Substitutions in a nanobody against a T9SS type A sorting domain-containing protein

The target is a bacterial T9SS type A sorting domain-containing protein.

Target sequence: MENYNELPRNYALYDNYPNTFNPTTIIHYEIPKISNVTLTIYNMNGQVVERLVNQKQEPGFYSVNWDAGNVSTGVYFYRIEADGFQQVKKMLLIK

Starting nanobody, numbered sequentially rather than by an antibody scheme: DVQLQASGGGSVQAGGSLRLSCVASQNIDRFVVVGWYRQVPGSQRERVALIIAEYITYAGSVEGRFTISRDNAKNSIYLQMNNLKPEDSAVYYCRAERRTEYWGQGTQVTVSS

A model of the two together, with the target as the first chain:
Amino acid sequence: MENYNELPRNYALYDNYPNTFNPTTIIHYEIPKISNVTLTIYNMNGQVVERLVNQKQEPGFYSVNWDAGNVSTGVYFYRIEADGFQQVKKMLLIK
Amino acid sequence: DVQLQASGGGSVQAGGSLRLSCVASQNIDRFVVVGWYRQVPGSQRERVALIIAEYITYAGSVEGRFTISRDNAKNSIYLQMNNLKPEDSAVYYCRAERRTEYWGQGTQVTVSS
């Protein structure tokens, strides 16, 4: 029943939504094969704020919630690493 | 394990320039955060200039005077420091991070008035 189009063909990291946000946003990504995945939040000082994902994941589409209630208004970055794939995107928290 | 070697520090008069270099022992293409921090004795290490993926950020006190760059082919990170001021005097440390952070041993910058 499930056709081949329901599994991703490529790694991808998408823009968070909402952006801007307060204090919650959703980060979407996709994995085409089993991968060791990390998803990490950095602040503008290059410091790790939180590691949202750090596990082996099966192929699929993923959504991860970030609740930024305990950090300051500002620019944050989210980085995915999934085996050989890496991408970073920017998001803006306005409280 | 990655080793970072910082160099290029020295003594200059106010208004002068220095170029810092940081050479990594391994390829740094996949390091998400690379850049420079500085520390004055008794204070916390502070951000000077970072490259976070495609985004470059500077401390407000150095913006317009300092320029960060990286050369992945040479496994190197650079900091061009122009119009130096006495308050820029510090030990400058390079940093590179992928899953784990690595620090250089620092290079002293001393700016006299």
């Amino acid at each position: 029943m499930e056709n081949y189009n329901e599994l991703p063909r490529n790694y991808a990291l998408y823009d968070n939504y909402p952006n801007t946000f307060n204090p919650t946003t959703i980060i979407h990504y996709e994995i085409p094969k089993i991968s060791n995945v990390t998803l990490t939040i950095y602040n503008m000082n290059g410091q790790v704020v939180e590691r949202l994902v750090n596990q082996k994941q099966e192929p699929g589409f993923y959504s991860v919630n970030w609740d930024a209630g305990n950090v300051s208004t500002g620019v944050y970055f989210y980085r995915i690493e999934a085996d050989g794939f890496q991408q970073v995107k920017k998001m803006l928290l306005i409280k | 394990d990655v080793q970072l070697q910082a160099s290029g520090g020295g003594s200059v008069q106010a208004g002068g320039s220095l170029r810092l270099s940081c050479v990594a022992s391994q390829n740094i293409d996949r390091f998400v955060v690379v850049g420079w921090y500085r520390q004055v004795p008794g204070s916390q290490r502070e951000r000077v200039a970072l490259i976070i993926a495609e985004y470059i950020t500077y401390a407000g006190s150095v913006e317009g005077r300092f320029t960060i760059s990286r050369d992945n082919a040479k496994n190197s990170i650079y900091l061009q420091m122009n119009n130096l001021k006495p308050e820029d005097s510090a030990v400058y440390y390079c940093r590179a991070e992928r899953r784990t952070e690595y620090w250089g041993q620092g290079t002293q910058v001393t700016v006299s008035s």

Nothing here was measured in an assay: the structures and all effects on binding are a model's predictions.

Step 1. R30K/Y55L alters two loops of the starting nanobody, which serves as the first baseline. In CDR1, Arg30 hydrogen-bonds to target Gly84 and Gln86; in CDR2, Tyr55 rests against target Phe77 and Lys90. The pair is predicted to be harmful, and the baseline stands. The variant cannot be placed reliably on the target, and either substitution could be responsible.

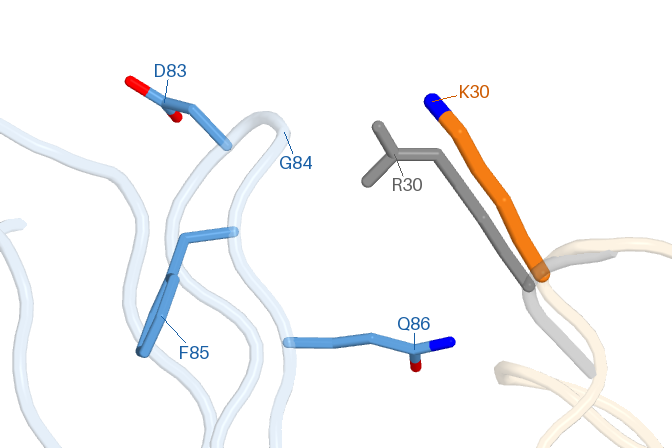
R30K near target Asp83, Gly84, Phe85 and Gln86, with the old side chain in gray, the new one in orange and target residues in blue. Only one of the repeated predictions is pictured each time, with dashes for its possible hydrogen bonds; only those that persist from model to model count as bonds in the text.

Step 2. T57L replaces a CDR2 threonine that only grazes target Met44. It is predicted to be advantageous and becomes the baseline. Leu57 packs against target Met44 and Phe77, probably because a longer, nonpolar side chain suits this hydrophobic patch. Nanobody Tyr55 and Glu97 also gain packing, while Arg30 and Arg47 lose hydrogen bonds.

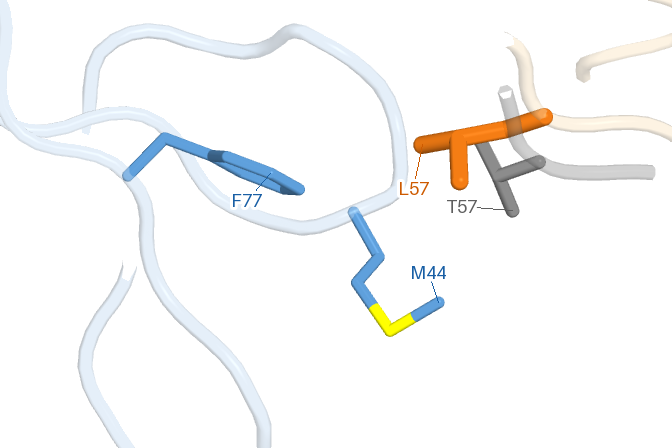
T57L beside target Met44 and Phe77.

Step 3. V32I lengthens a CDR1 side chain that lies against target Arg79. The substitution is predicted to be tolerated, with no real gain or loss, so it is not kept. Ile32 reaches target Val88 as well as Arg79, which suggests there is room for the extra carbon but little reward for it.

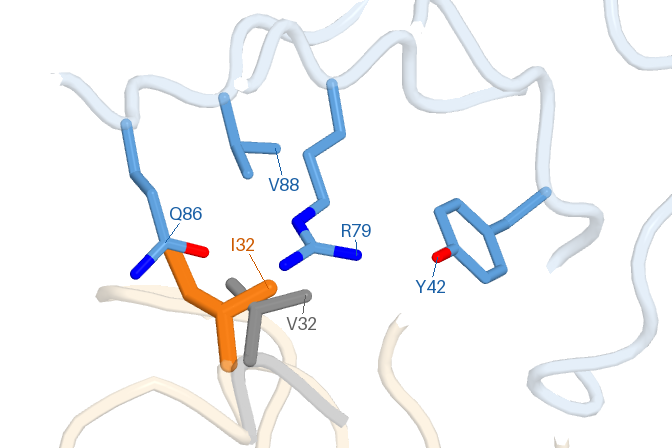
V32I among target Tyr42, Arg79, Gln86 and Val88.

Step 4. I52T/R95L changes CDR2 Ile52, which packs against target Phe77, and CDR3 Arg95, which hydrogen-bonds to the backbone of target Gly46. The combination is predicted to be severely damaging and is dropped. No dependable binding pose emerges. Threonine offers less nonpolar surface and leucine's side chain cannot form a hydrogen bond, so both may contribute.

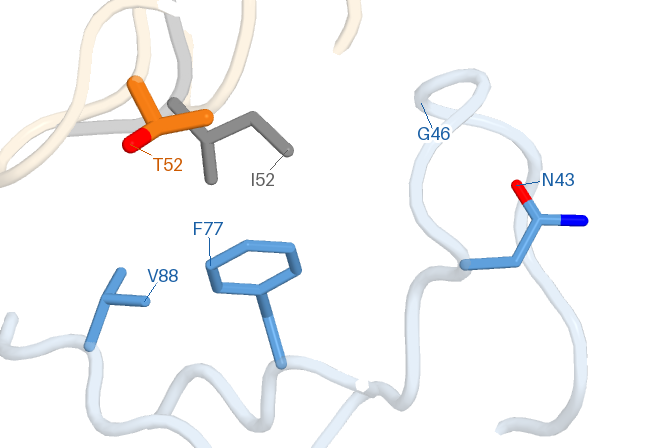
I52T laid onto the earlier design's pose, near target Asn43, Gly46, Phe77 and Val88.

Step 5. V33I/A53G enlarges CDR1 Val33, which contacts target Tyr42, and removes the methyl group of CDR2 Ala53, which contacts target Val88. Together they are predicted to be helpful, and both are carried forward. Ile33 stays on Tyr42 and Gly53 hardly reaches Val88, but neighboring Ile52 now packs against both of these target residues. The pair may let CDR2 settle closer, though neither substitution can be credited alone.

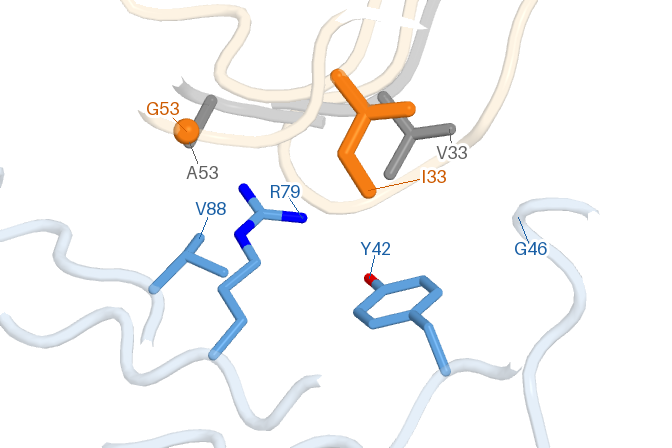
V33I and A53G with target Tyr42, Gly46, Arg79 and Val88.

Step 6. L57T/R99G returns position 57, on target Met44 and Phe77, to threonine and strips away CDR3 Arg99, which packs and forms a salt bridge with target Glu81. This is predicted to be very harmful, leaving the baseline unchanged. Thr57 still touches both partners, but Gly99 loses the salt bridge and only brushes target Arg51 and Arg79. The missing charge and a more flexible loop probably add to the cost of undoing step 2.

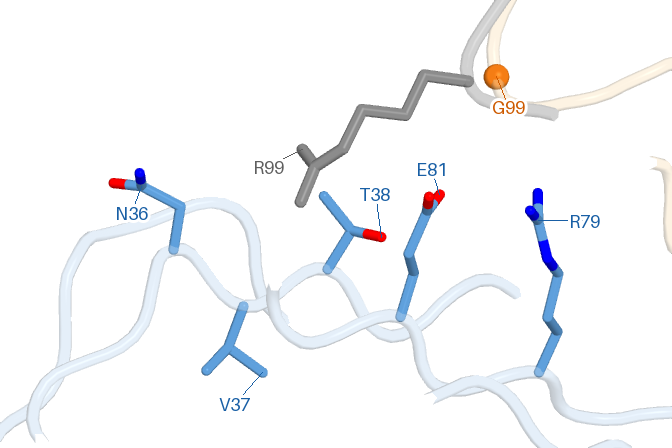
R99G near target Thr38, Arg79 and Glu81.

Step 7. Y55K/R99Q replaces Tyr55, now lying across target Phe77, Val88, Lys89 and Lys90, along with Arg99, the partner of target Glu81. The variant is predicted to be highly damaging and is discarded. Its position on the target is uncertain. Plausibly, Lys55 brings positive charge too near the target's lysines, while neutral Gln99 cannot form a salt bridge.

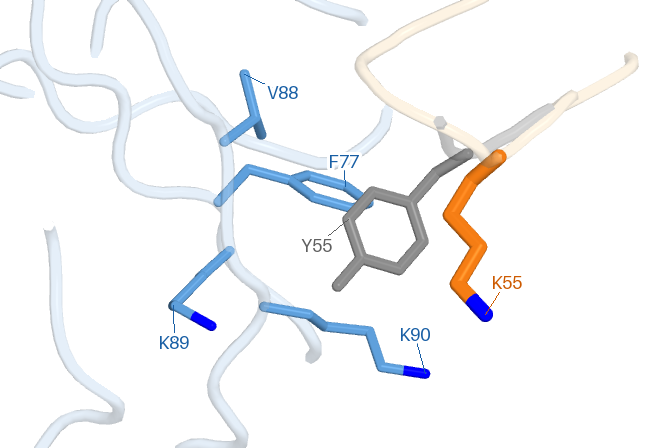
Y55K facing target Phe77, Val88, Lys89 and Lys90.

Step 8. R95S shortens the CDR3 side chain that hydrogen-bonds to the backbone of target Gly46. On its own it is predicted to be severely harmful, so Arg95 stays. Ser95 makes no lasting contact with the target. Serine can donate a hydrogen bond, but it is probably too short to reach this loop.

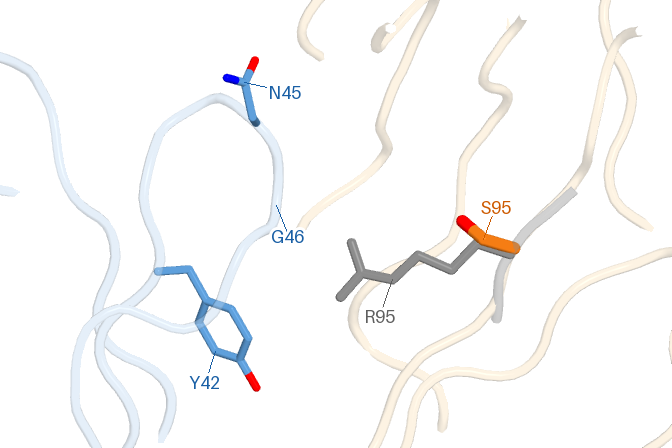
R95S near target Tyr42, Asn45 and Gly46.

Step 9. V32I/E101D combines a substitution at Val32, which now touches target Arg79 and Val88, with one at CDR3 Glu101, which has no persistent target contact. The pair is predicted to be advantageous and forms the new baseline. Ile32 shifts to target Gln86, Ile33 gains packing on target Arg79, and the backbone of Arg99 hydrogen-bonds to target Arg51. Asp101 remains out of contact. Since V32I made no difference in step 3, the gain could come from the intervening substitutions at 33 and 53 or from an indirect effect of Asp101.

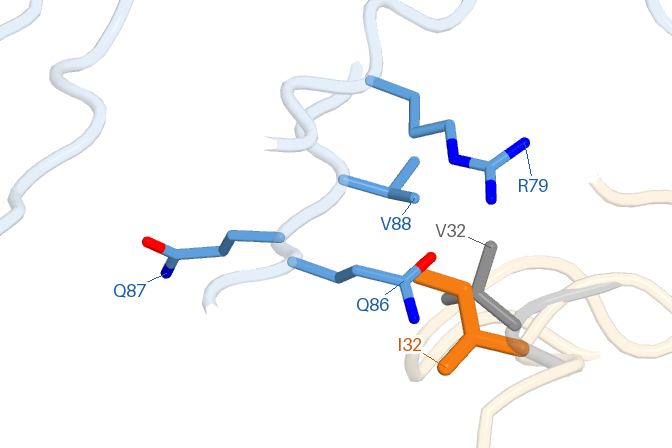
V32I beside target Arg79, Gln86, Gln87 and Val88.

Step 10. I52T, this time alone, alters the isoleucine that spans target Tyr42, Phe77 and Val88. It is predicted to be strongly damaging and is not adopted. Thr52 holds on to Phe77 only. A smaller, more polar side chain apparently cannot fill this hydrophobic site.

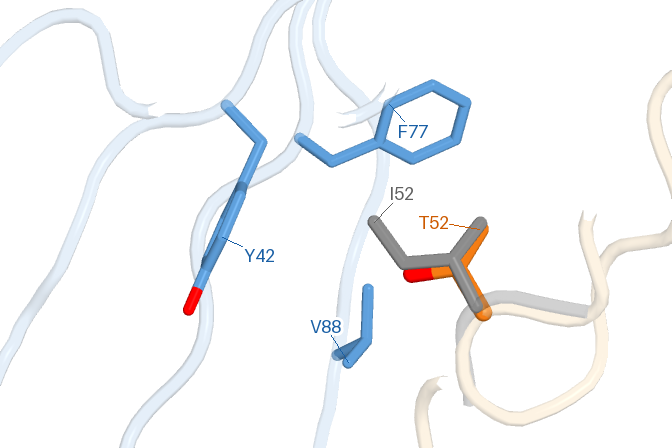
I52T among target Tyr42, Phe77 and Val88.

Step 11. R95Q/E97T changes two CDR3 residues. Arg95 bonds to the backbone of target Gly46, while Glu97 packs and hydrogen-bonds with target Tyr42 and forms a salt bridge with target Arg79. The double substitution is predicted to be very harmful, and the baseline holds. Gln95 has no stable contact, and Thr97 merely skims Tyr42. Shorter, uncharged side chains seem unable to sustain this polar network, though the two losses cannot be separated.

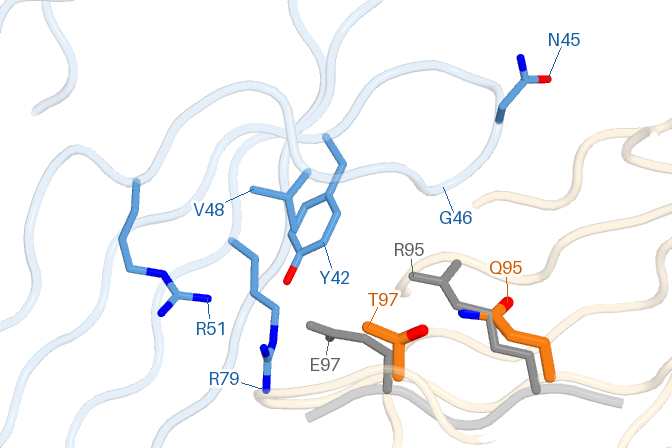
R95Q and E97T with target Tyr42, Gly46, Arg51 and Arg79.

Step 12. I32P/L50I replaces Ile32, on target Gln86, and CDR2 Leu50, which lightly touches target Met44, Asn45 and Gly46. Predicted to be highly damaging, the pair is set aside. Ile50 is as peripheral as leucine was, whereas Pro32 moves onto target Tyr42 and Arg79. Nanobody Arg30 trades its bond to target Gln86 for others, Ile33 leaves target Arg79, and Ile52 leaves target Val88. Proline's constrained backbone may reshape CDR1, but it is not tested alone.

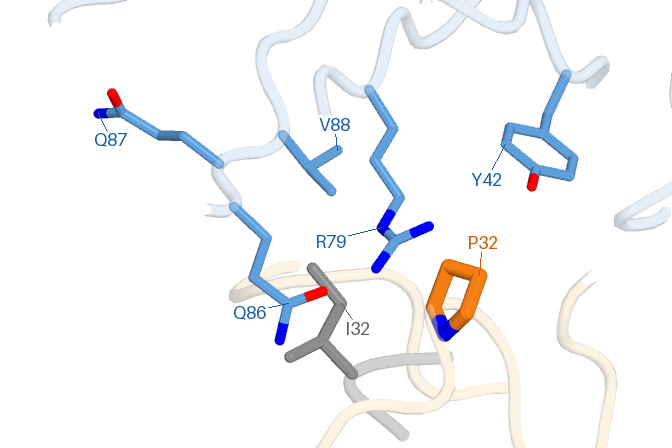
I32P near target Tyr42, Arg79, Gln86 and Val88.

Step 13. I32V/E97D shortens both Ile32, next to target Gln86, and Glu97, which engages target Tyr42 and Arg79. The result is predicted to be harmful, so neither is retained. Val32 touches target Arg79, Gln86 and Val88, but Ile33 loses Arg79. Asp97 keeps the hydrogen bond to Tyr42 without the packing or the salt bridge, suggesting that reach matters here as well as charge.

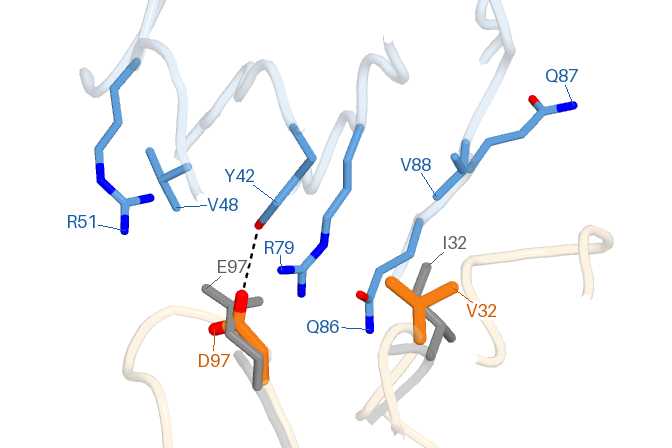
I32V and E97D with target Tyr42, Arg79, Gln86 and Val88.

Step 14. I52V/Y55L trims two CDR2 side chains. Ile52 sits on target Tyr42, Phe77 and Val88; Tyr55 covers target Phe77 and Val88 through Lys90, and hydrogen-bonds to the Lys90 backbone. The pair is predicted to be severely damaging and is rejected. The model finds no trustworthy pose. Both replacements are hydrophobic, so size and shape probably count too.

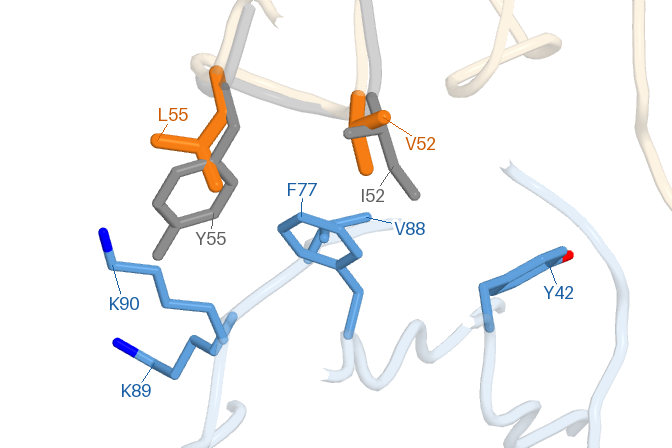
I52V and Y55L with target Tyr42, Phe77, Val88, Lys89 and Lys90.

Step 15. I32V/R95K makes conservative substitutions at Ile32, against target Gln86, and Arg95, bonded to target Gly46. This is predicted to be very harmful, and the baseline remains. Val32 and Ile33 behave as in step 13, and Lys95 preserves the hydrogen bond, so the contacts do not explain so large a loss. Arginine's broad guanidinium group may supply something lysine lacks, although I32V could share the blame.

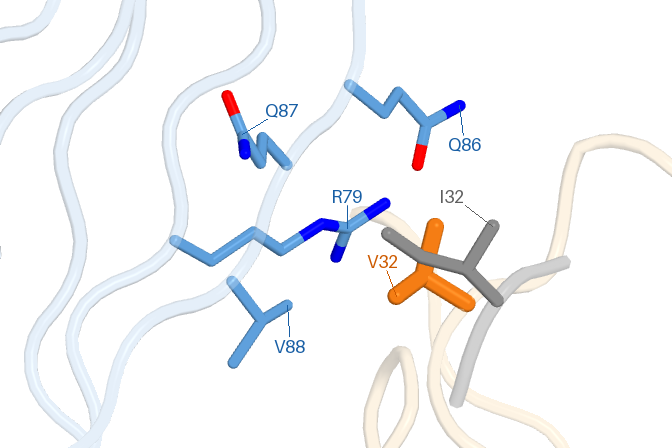
I32V beside target Arg79, Gln86, Gln87 and Val88.

Step 16. R95N puts a short amide in place of the arginine that reaches the backbone of target Gly46. It is predicted to be strongly damaging and is not kept. Asn95 makes no consistent target contact, and the other contacts are unchanged. As with serine, polarity alone appears insufficient.

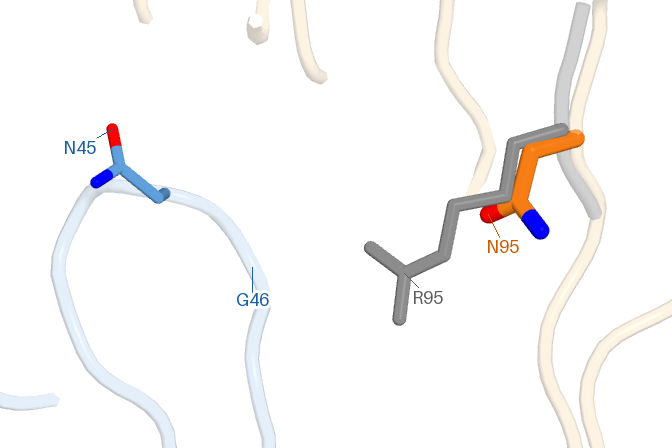
R95N near target Asn45 and Gly46.

Step 17. I33F/Y55F puts phenylalanine in place of Ile33, on target Tyr42 and Arg79, and of Tyr55, whose contacts include the hydrogen bond to target Lys90. The combination is predicted to be harmful and does not replace the baseline. Phe33 keeps Tyr42 but exchanges Arg79 for target Gly46. Phe55 retains tyrosine's packing without the hydrogen bond, and Arg99 loses its bond to target Arg51. Either the missing hydroxyl or the added bulk at 33 could be the cause.

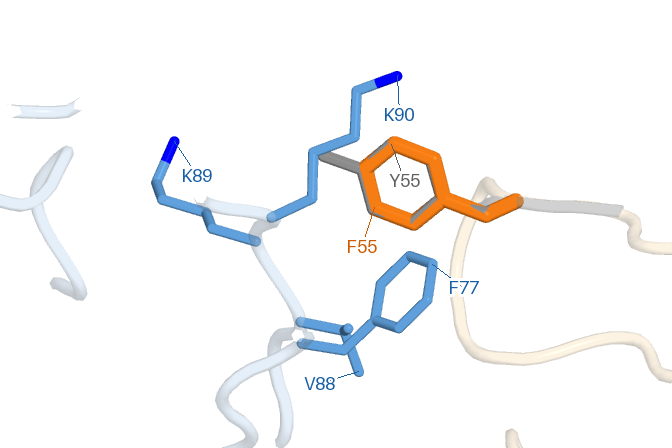
Y55F against target Phe77, Val88, Lys89 and Lys90.

Step 18. I33V/I52F shrinks Ile33, on target Tyr42 and Arg79, and enlarges Ile52, on target Tyr42, Phe77 and Val88. This redistribution of bulk is predicted to be highly damaging and is abandoned. Val33 loses Arg79 and Phe52 loses Val88, although Ile32 picks up both. A flat ring may fit this site less well than branched isoleucine, but the reversion at 33 may also contribute.

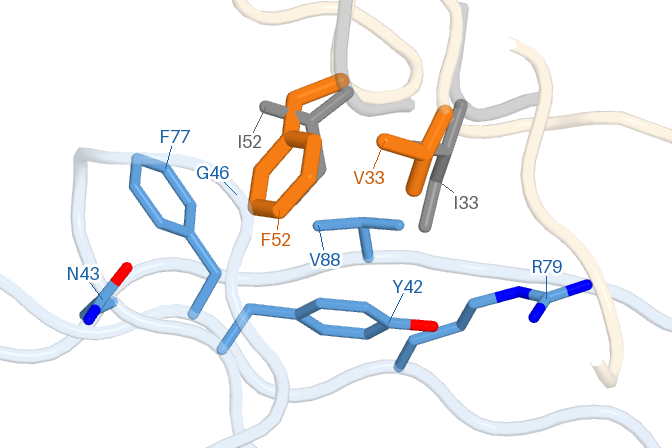
I33V and I52F with target Tyr42, Phe77, Arg79 and Val88.

Step 19. I52P/Y55S replaces the two CDR2 residues that share target Phe77 and Val88. It is predicted to be severely harmful, and the baseline is unchanged. The variant cannot be positioned with confidence. Serine gives up the aromatic surface, and proline may distort the loop.

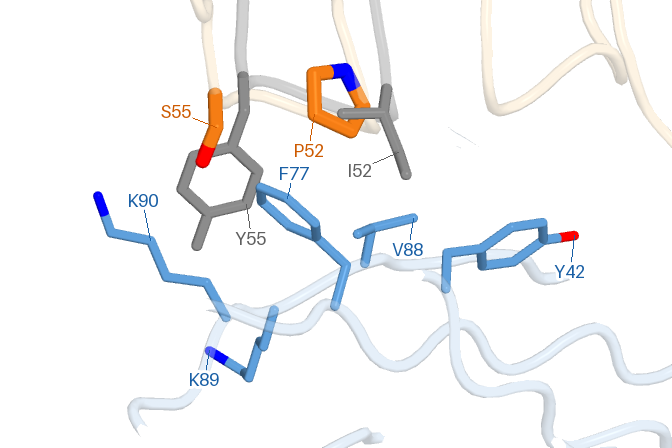
I52P and Y55S near target Tyr42, Phe77, Val88, Lys89 and Lys90.

The best design is the baseline from step 9, carrying V32I/V33I/A53G/T57L/E101D. It is predicted to be far better than the starting nanobody, and its interface is modelled with confidence.

Final sequence: DVQLQASGGGSVQAGGSLRLSCVASQNIDRFIIVGWYRQVPGSQRERVALIIGEYILYAGSVEGRFTISRDNAKNSIYLQMNNLKPEDSAVYYCRAERRTDYWGQGTQVTVSS

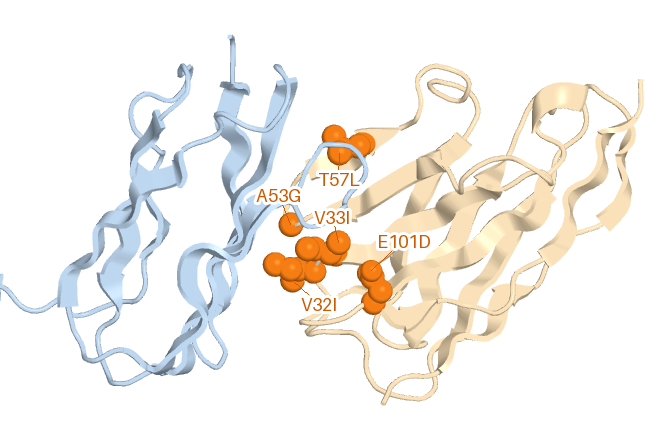
The final complex, with the target in pale blue, the nanobody in pale orange and side chains that differ from the start as orange spheres.

The predictions favor a binder that covers the target's Tyr42, Met44, Phe77 and Val88 with closely fitting nonpolar side chains. In the nanobody, that means isoleucine at 52, leucine at 57, and tyrosine at 55, which also bonds to the target's Lys90 backbone. Isoleucines at 32 and 33, on target Gln86, Tyr42 and Arg79, and glycine at 53 are favored too, though their benefit appears only in combinations.

Around this patch, the predictions favor long polar side chains. Nanobody Arg95 bonds to the backbone of target Gly46, Glu97 pairs with target Tyr42 and Arg79, and Arg98 and Arg99 pair with target Glu81. Framework Tyr37 and Arg47, never varied, bond to the backbones of target Asn45 and Met44.

The clearest things to avoid are threonine at nanobody position 52 and short polar residues at 95, each predicted to be very damaging alone. Replacing Tyr55, shortening Glu97, removing the charge at 99 and placing proline at 32 or 52 are also disfavored, although that evidence comes from paired substitutions.